# Engineering an antibody interface with Anopheles galectin

The target was a galectin from Anopheles: MALMLPIFNPEMPCLGAILGGLQPGKKIIVQGTLTADRFNINLQYGPEVDPRDDTALHLSIRPGDRRIVRNTYVDQCWQDEERSGGCPISTGEPFTLEIRVKDTHYSIRFNDEKYCTFSHRMPFEMVNFIHLGAGASIDSVLETF

The starting antibody Fv, numbered sequentially along its heavy (H:) and light (L:) chains, was: VH: QVQLQESGPGLVKPSETLSLTCTVSGFSISWYDWHWVRQAPGKGLEWLGVIQDDGYTYYNTPFTSRLTISVDTSKNQFSLKLSSVTAADTAVYYCARLDVASLDHWGQGTLVTVSS VL: EIVLTQSPDFQSVTPKEKVTITCRASQSIILYLHWYQQKPDQSPKLLIKHTSILESGIPSRFSGSGSGTDFTLTINSLEAEDAATYYCQQYSSLSWTFGQGTKLEIK

Here is the predicted structure of the unmutated complex.
Amino acid sequence: MALMLPIFNPEMPCLGAILGGLQPGKKIIVQGTLTADRFNINLQYGPEVDPRDDTALHLSIRPGDRRIVRNTYVDQCWQDEERSGGCPISTGEPFTLEIRVKDTHYSIRFNDEKYCTFSHRMPFEMVNFIHLGAGASIDSVLETF
Amino acid sequence: QVQLQESGPGLVKPSETLSLTCTVSGFSISWYDWHWVRQAPGKGLEWLGVIQDDGYTYYNTPFTSRLTISVDTSKNQFSLKLSSVTAADTAVYYCARLDVASLDHWGQGTLVTVSS
Amino acid sequence: EIVLTQSPDFQSVTPKEKVTITCRASQSIILYLHWYQQKPDQSPKLLIKHTSILESGIPSRFSGSGSGTDFTLTINSLEAEDAATYYCQQYSSLSWTFGQGTKLEIK
């Protein structure tokens, strides 16, 4: 069941609708606290998670492994992983995640520091849902410029 | 502690370019997005535009042909240029910081008068 | 462009009264609205984020509510220092806009 952004203090896991898709200059901002060693965020073409709809950006935050995995999911297949950069956030501490949409890539930031870029593999205009899996307590999910 | 200070000429002649600089202290300018907002005397607030951390800019529609916002990371400054000014551009100009979708810190503002 | 229309434009108010200011949007902005306070000869100050969340350091007599197109700023027991102009601001669209302002003066 999809919530309309902005979302505050949702029950987890959580599905948010991104009305009108993404465009350059748009930001998705997630504030919360990790509660487990794995927390996944997906920017999707549709609301389904089993089987999961095509996913333009998958972030798998894994503080115990000291990494954040970035990927796409297309036709029920995971594509090439990007794993560099470590994990800048820790279980139990508040975090702010920003996913900034640029014309050629997503710019991903944690706690006001640039973490990585992820080149567009799929059209960002068709992204209409954000899914936040179990593993975090979420204070807010915002969409803004 | 974040502090923002506008600077530039207080008087600009019609048809010339208004040019202002905002000096940022307390944080690196590359960590945030930076906005310009103006207020004509006795009037309300008008958003002008933003420059994001990577130089991407977005301008309010009436200003797209006249407005340029730029950043100088070596000086921790960002700037506004507004070309072809008229008396209607007389206003107090504010720079401001965006933090998590809100303008949480503002400069003191500087009055720019457009007069021959 | 999303137009924000505030009511009233001006209000003379008495300390300790409850004061209500409204902001109406020309189309739905969901909850994407902030409130700012501007005292004479000062820069604007953020009061309320995301319709209803008080900015750190803002007195609890201030509150915000609403959704969609209709929003309200409430001051529950007005103090003399609250004499100021109040602006709503939407951040739903690519071009941000402010309401025209509501000026509160002490009787």
């Amino acid at each position: 069941m999809a919530l309309m952004l902005p979302i505050f203090n949702p029950e987890m896991p959580c599905l948010g609708a991104i009305l009108g898709g993404l465009q350059p200059g748009k930001k998705i901002i997630v504030q919360g606290t990790l509660t487990a060693d794995r927390f996944n965020i997906n920017l999707q073409y549709g609301p389904e998670v089993d089987p999961r709809d095509d996913t333009a950006l998958h972030l798998s935050i894994r503080p115990g492994d000291r990494r954040i995995v970035r990927n796409t999911y297309v036709d029920q297949c995971w594509q090439d992983e990007e794993r560099s950069g470590g994990c800048p956030i820790s279980t139990g501490e508040p975090f702010t995640l920003e996913i900034r949409v640029k014309d050629t890539h997503y710019s991903i930031r944690f706690n006001d520091e640039k973490y990585c870029t992820f080149s567009h593999r799929m059209p960002f205009e068709m992204v209409n849902f954000i899914h936040l899996g179990a593993g975090a307590s979420i204070d807010s999910v915002l969409e803004t410029f | 502690q974040v502090q923002l200070q506008e600077s530039g000429p207080g008087l600009v002649k019609p048809s010339e370019t208004l040019s202002l600089t905002c000096t940022v202290s307390g944080f690196s300018i590359s960590w945030y997005d930076w906005h310009w907002v103006r207020q004509a005397p006795g009037k309300g607030l008008e958003w002008l535009g933003v420059i994001q951390d990577d130089g991407y800019t977005y301008y309010n529609t009436p200003f797209t042909s006249r407005l340029t916002i730029s950043v100088d990371t070596s000086k921790n400054q960002f700037s506004l240029k507004l070309s072809s000014v008229t008396a209607a551009d007389t206003a107090v100009y504010y720079c401001a910081r965006l933090d998590v979708a809100s303008l949480d810190h503002w400069g003191q503002g500087t009055l720019v008068t457009v007069s021959s | 462009e999303i137009v924000l229309t505030q009511s009233p434009d001006f209000q003379s108010v008495t300390p300790k009264e409850k004061v209500t200011i409204t902001c109406r949007a020309s189309q739905s902005i969901i909850l994407y609205l902030h409130w700012y306070q501007q005292k004479p000869d000062q820069s604007p100050k953020l009061l309320i984020k995301h319709t209803s969340i008080l900015e750190s350091g803002i007195p609890s007599r201030f509150s915000g509510s609403g959704s969609g197109t209709d929003f309200t700023l409430t001051i529950n027991s007005l103090e003399a220092e609250d004499a100021a102009t109040y602006y709503c601001q939407q951040y739903s669209s690519l071009s941000w806009t402010f309401g025209q302002g509501t000026k509160l003066e002490i009787k």

All structures and binding effects described here were inferred by computation, not observed.

## CDR-L1 and the heavy-chain aspartates

The model suggested that L:Y32W lowered affinity. The tyrosine had packed against target residues L5, P6 and E143 (target residues carry no prefix) and hydrogen-bonded to the E143 backbone. Tryptophan kept the packing but bonded to the L5 backbone instead. H:W31 also lost its bond to R109, so the larger ring may have shifted the whole antibody.

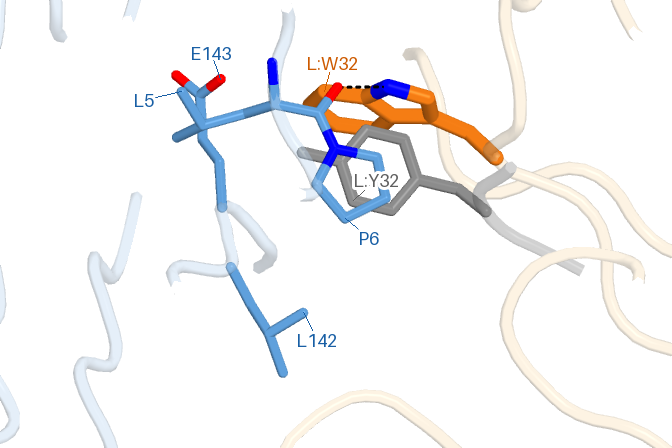
L:Y32W is shown with the old side chain gray, the new one orange, and target residues L5, P6, L142 and E143 blue. Here and below, any dashes link polar atoms that lie close in one sampled model; some don't hold up in repeat predictions, and the text doesn't count them.

H:D33R was predicted to be a major setback. This CDR-H1 aspartate had formed salt bridges with K27 and R100, whereas the mutant could not be placed reliably on the target. Arginine was probably repelled by both basic residues.

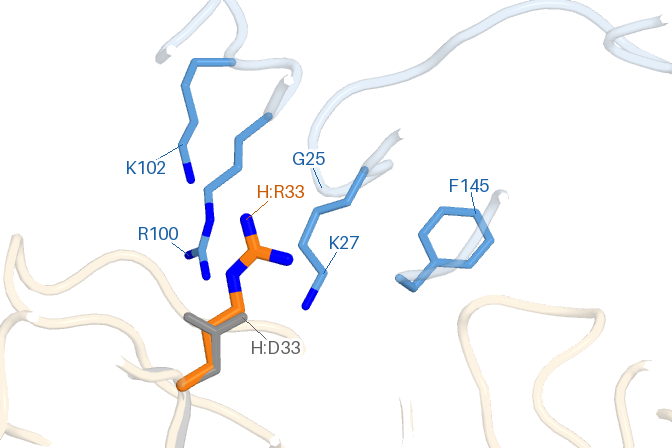
H:D33R is overlaid on the earlier pose beside K27 and R100.

Relative to the working design, still the starting Fv, L:L31V was predicted to disfavor complex formation. Leucine had touched P6 and F8, but the shorter valine reached only P6, presumably burying less hydrophobic surface.

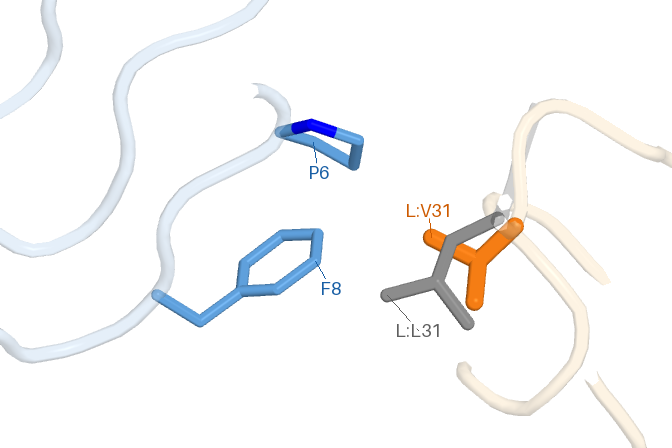
L:L31V is shown with P6 and F8.

The model suggested that H:D54S, in CDR-H2, left affinity far lower. Packing and a salt bridge with K102 gave way to a hydrogen bond, and H:V100 lost contact with I29. The charge pair may have mattered in this background.

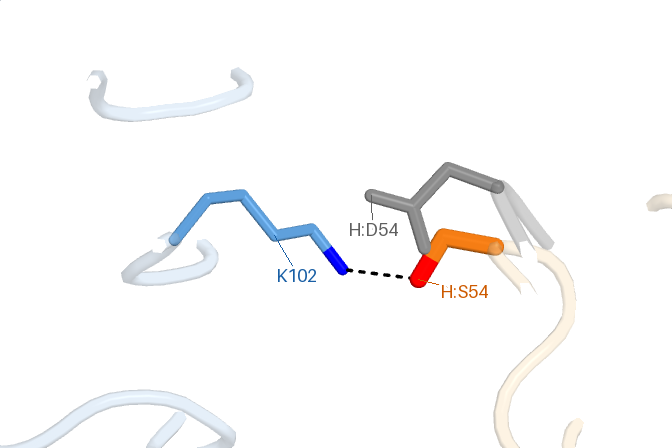
H:D54S is shown beside K102.

H:D53Q/H:D54K/L:H50F was a severe predicted setback. The aspartates had paired with R100, R109 and K102, and the CDR-L2 histidine had rested against F8. No dependable pose emerged, plausibly because one acid was neutralized and the other reversed in charge opposite a basic surface.

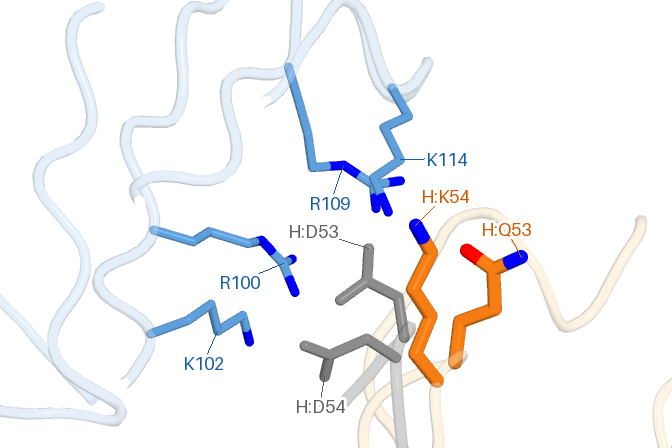
H:D53Q/H:D54K is overlaid on the earlier pose near R100, K102, R109 and K114.

Compared with the working design, H:D53S/H:D54S/L:I30G was expected to strongly disfavor binding. It removed the same acids, along with the side chain that had covered M4, L5 and P6. The binding geometry was again uncertain, and the cost could not be assigned to one mutation.

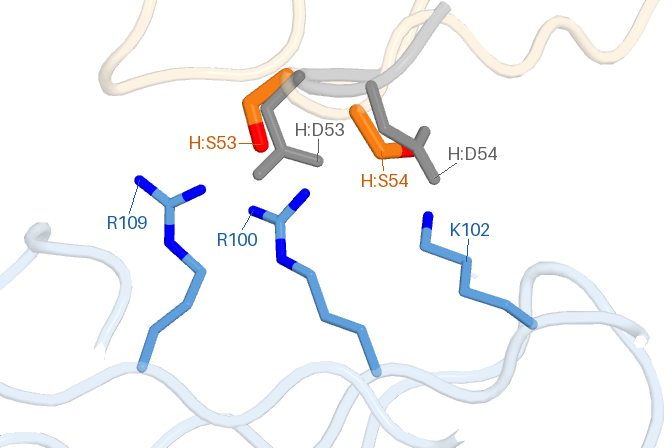
H:D53S/H:D54S is overlaid on the earlier pose near R100, K102 and R109.

## The surfaces around D112 and F145

The model suggested that H:Y32N, in CDR-H1, left affinity about where it was. Tyrosine had only grazed D112, and asparagine made no lasting contact, so there was apparently little to lose. Tyrosine was retained.

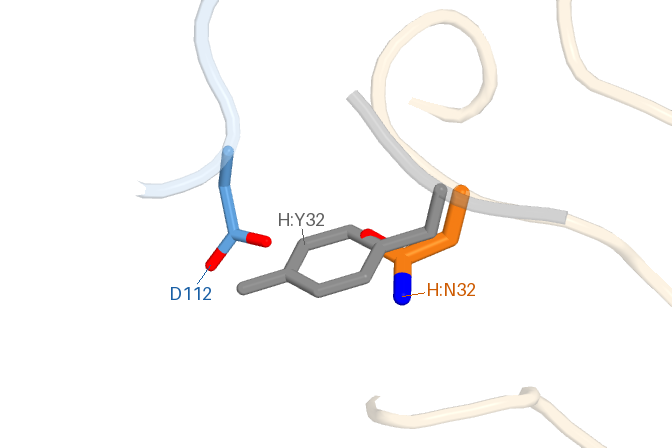
H:Y32N is shown near D112.

L:L94R, in CDR-L3, was a predicted improvement and entered the working design. Leucine had packed against Q23 and F145. Arginine kept the F145 contact and hydrogen-bonded to Q23 and the P24 backbone, although H:A101 and L:Y91 loosened on T144. Its aliphatic stem and polar tip probably suited this mixed surface.

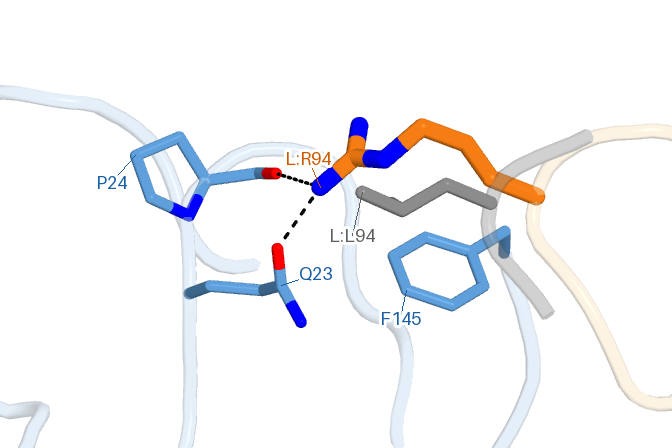
L:L94R is shown with Q23, P24 and F145.

Relative to this new working design, H:Q52N/H:A101L/L:R94I was computed to greatly disfavor complex formation. The CDR-H3 leucine packed against I29, L142 and T144, where alanine had merely brushed the latter two. However, asparagine lost glutamine's hydrogen bond to the G25 backbone, and isoleucine kept only the F145 contact. The lost polar bonds, crowding by leucine, or both may have been responsible.

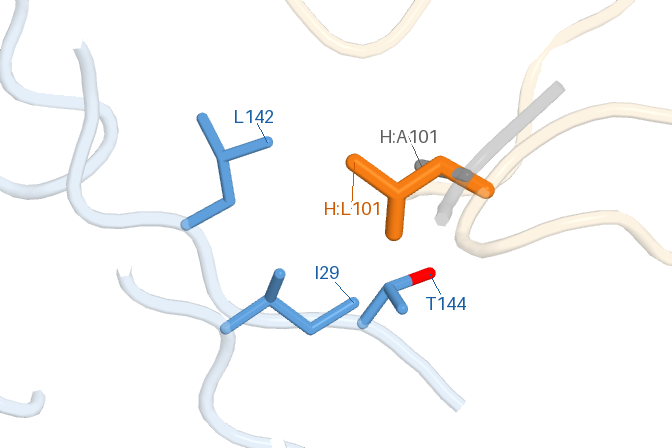
H:A101L is shown with I29, L142 and T144.

The model suggested that H:Q52F/L:L31M/L:S93E reduced affinity. Methionine preserved the contacts with P6 and F8, while glutamate gave up serine's faint touch on F145. Phenylalanine could not bond to the G25 backbone, and H:Y58 lost its contacts with P24 and G25, pointing to a looser hold there.

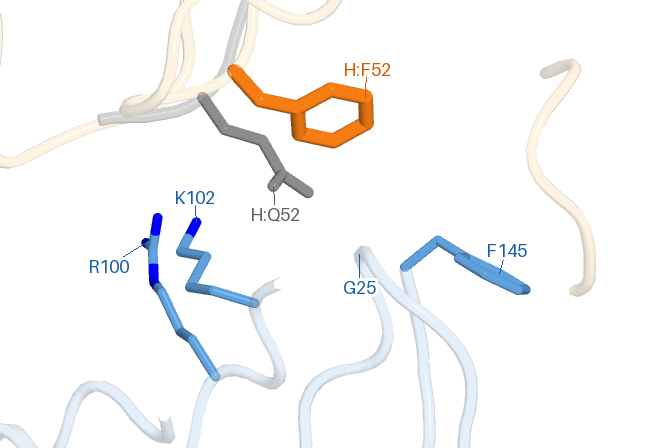
H:Q52F is shown among G25, R100, K102 and F145.

H:Y32H was predicted to be an improvement and was carried forward. Histidine settled against D112, which tyrosine had hardly touched, although H:Y58 again let go of P24 and G25. A compact polar ring may fit beside this acid better than either tyrosine or asparagine.

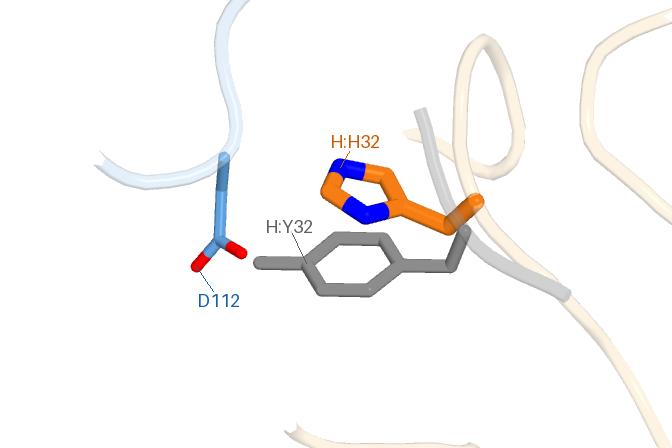
H:Y32H is shown beside D112.

Against the updated working design, H:A101N was expected to disfavor binding sharply. Like alanine, asparagine only skimmed L142 and T144, while L:I30 lost contact with M4. These small changes did not explain so large an effect, though an amide may be costly to bury beside a largely nonpolar surface.

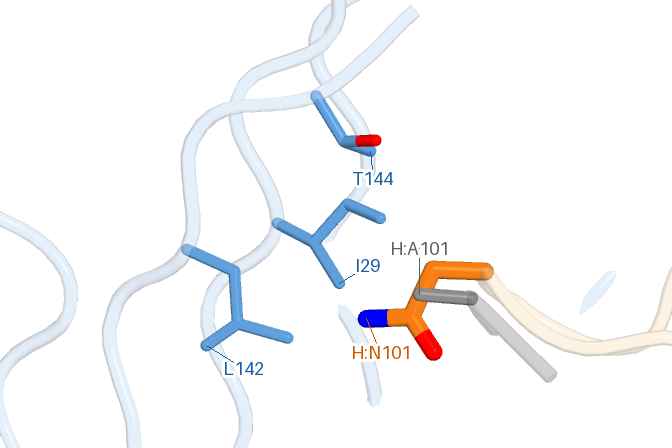
H:A101N is shown with I29, L142 and T144.

## The charged surface from K102 to K114

The model suggested that H:D54S, tried again in the current background, left affinity essentially unchanged, and the aspartate stayed. Serine traded the K102 salt bridge for simple packing, while H:Y56 gained contacts with P24 and G25, and H:Y58 with F145. These may have provided compensation that the earlier serine candidate lacked. A mutation's predicted effect can therefore depend on the sequence around it.

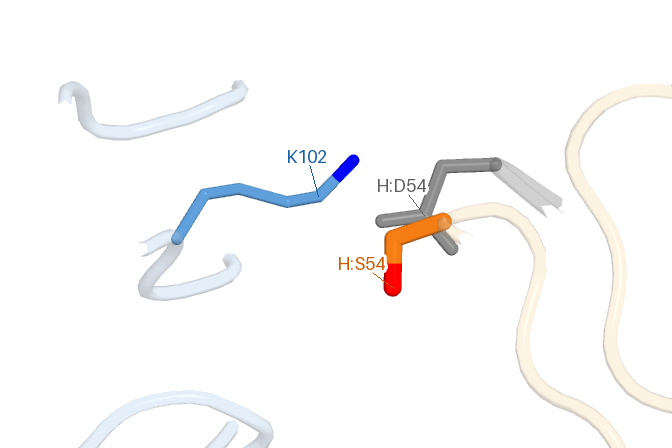
H:D54S is shown next to K102.

H:W31R/H:Q52D/L:S92Y was a predicted improvement and became the working design. Arginine kept the backbone hydrogen bond to R109 and exchanged tryptophan's K114 contact for packing on D112 and E113, a bond to the N111 backbone and a salt bridge with E113. H:D52 paired with K102, which glutamine had by then only grazed, and H:D54 gained a salt bridge with K114. L:Y92, like serine, scarcely met F145. Better charge complementarity was a plausible cause, but no single mutation could be credited.

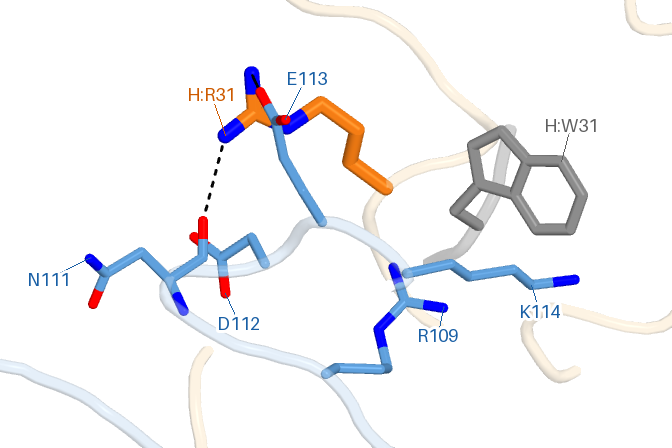
H:W31R is shown with R109, N111, D112, E113 and K114.

Relative to that design, H:R31H was predicted to leave complex formation about the same, and arginine was kept. Histidine retained only the backbone bond to R109, while neighboring H:H32 gained packing and a hydrogen bond with D112. Either this compensated, or arginine's extra contacts had contributed little.

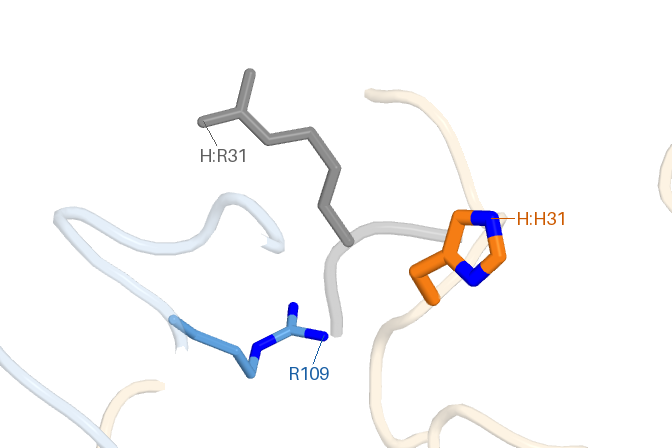
H:R31H is shown near R109, with the earlier binder overlaid on the new pose.

## The C-terminal strand and the K27–R100 pair

The model suggested that H:S30G/L:Y32L/L:Y91V left affinity much lower. Serine had only brushed R109, but L:Y32 had packed against L5, P6 and E143 and bonded to the E143 backbone, and L:Y91 had rested on T144. The tyrosines' smaller replacements hardly reached the target, and H:R31 lost several contacts too. Removing the rings was the likeliest cause, although their effects were not isolated.

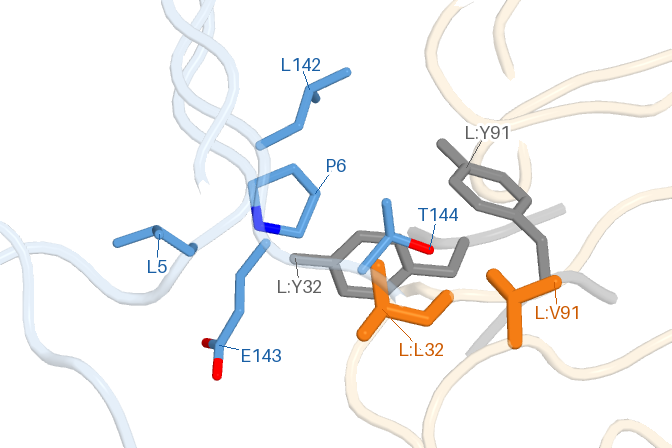
L:Y32L/L:Y91V is shown with L5, P6, L142, E143 and T144.

H:D33W was predicted to be a large setback. Tryptophan lay against R100 and F145 but forfeited the salt bridges with K27 and R100. Together with the arginine candidate, this implied that the position needed negative charge more than bulk.

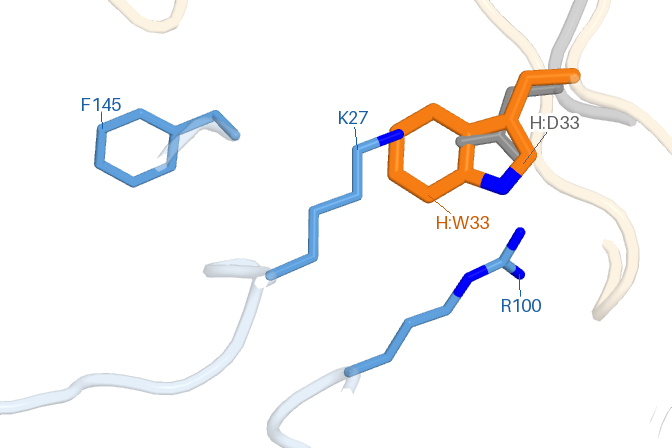
H:D33W is shown with K27, R100 and F145.

## The whole interface

The best design carried H:W31R/H:Y32H/H:Q52D/L:S92Y/L:L94R. Its interface was modelled with confidence, and it was predicted to bind far better than the starting Fv.

Its sequence was: VH: QVQLQESGPGLVKPSETLSLTCTVSGFSISRHDWHWVRQAPGKGLEWLGVIDDDGYTYYNTPFTSRLTISVDTSKNQFSLKLSSVTAADTAVYYCARLDVASLDHWGQGTLVTVSS VL: EIVLTQSPDFQSVTPKEKVTITCRASQSIILYLHWYQQKPDQSPKLLIKHTSILESGIPSRFSGSGSGTDFTLTINSLEAEDAATYYCQQYYSRSWTFGQGTKLEIK

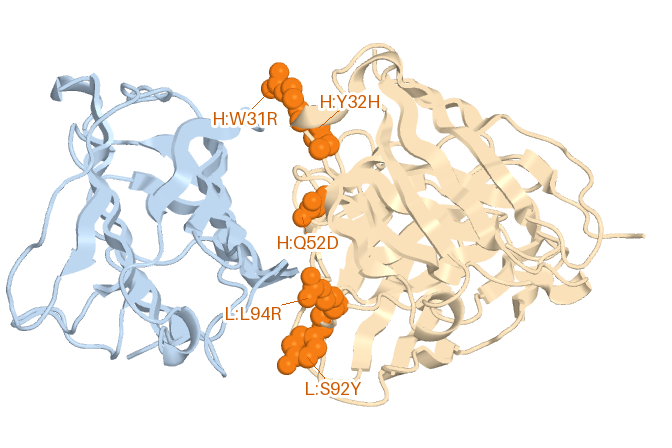
The final complex is shown with the target pale blue, the binder pale orange and side chains that differ from the start as orange spheres.

The predictions favored heavy-chain acids facing the galectin's basic residues: H:D33 against K27 and R100, and H:D52, H:D53 and H:D54 against R100, K102, R109 and K114. The evidence was clearest for H:D33, whereas the need for H:D54 depended on context. Nearby, histidine was preferred at H:32, and H:31 accepted arginine or histidine.

On the light chain, they favored hydrophobic side chains at L:30 and L:31 long enough to cover M4, P6 and F8, tyrosines at L:32 and L:91 along E143 and T144, and arginine at L:94 to reach the P24 backbone while resting on F145.

They argued against placing positive charge in the aspartate cluster, removing several of its acids together, replacing the small H:A101 with a larger polar residue, enlarging L:Y32 to tryptophan, or shortening the light chain's packing side chains.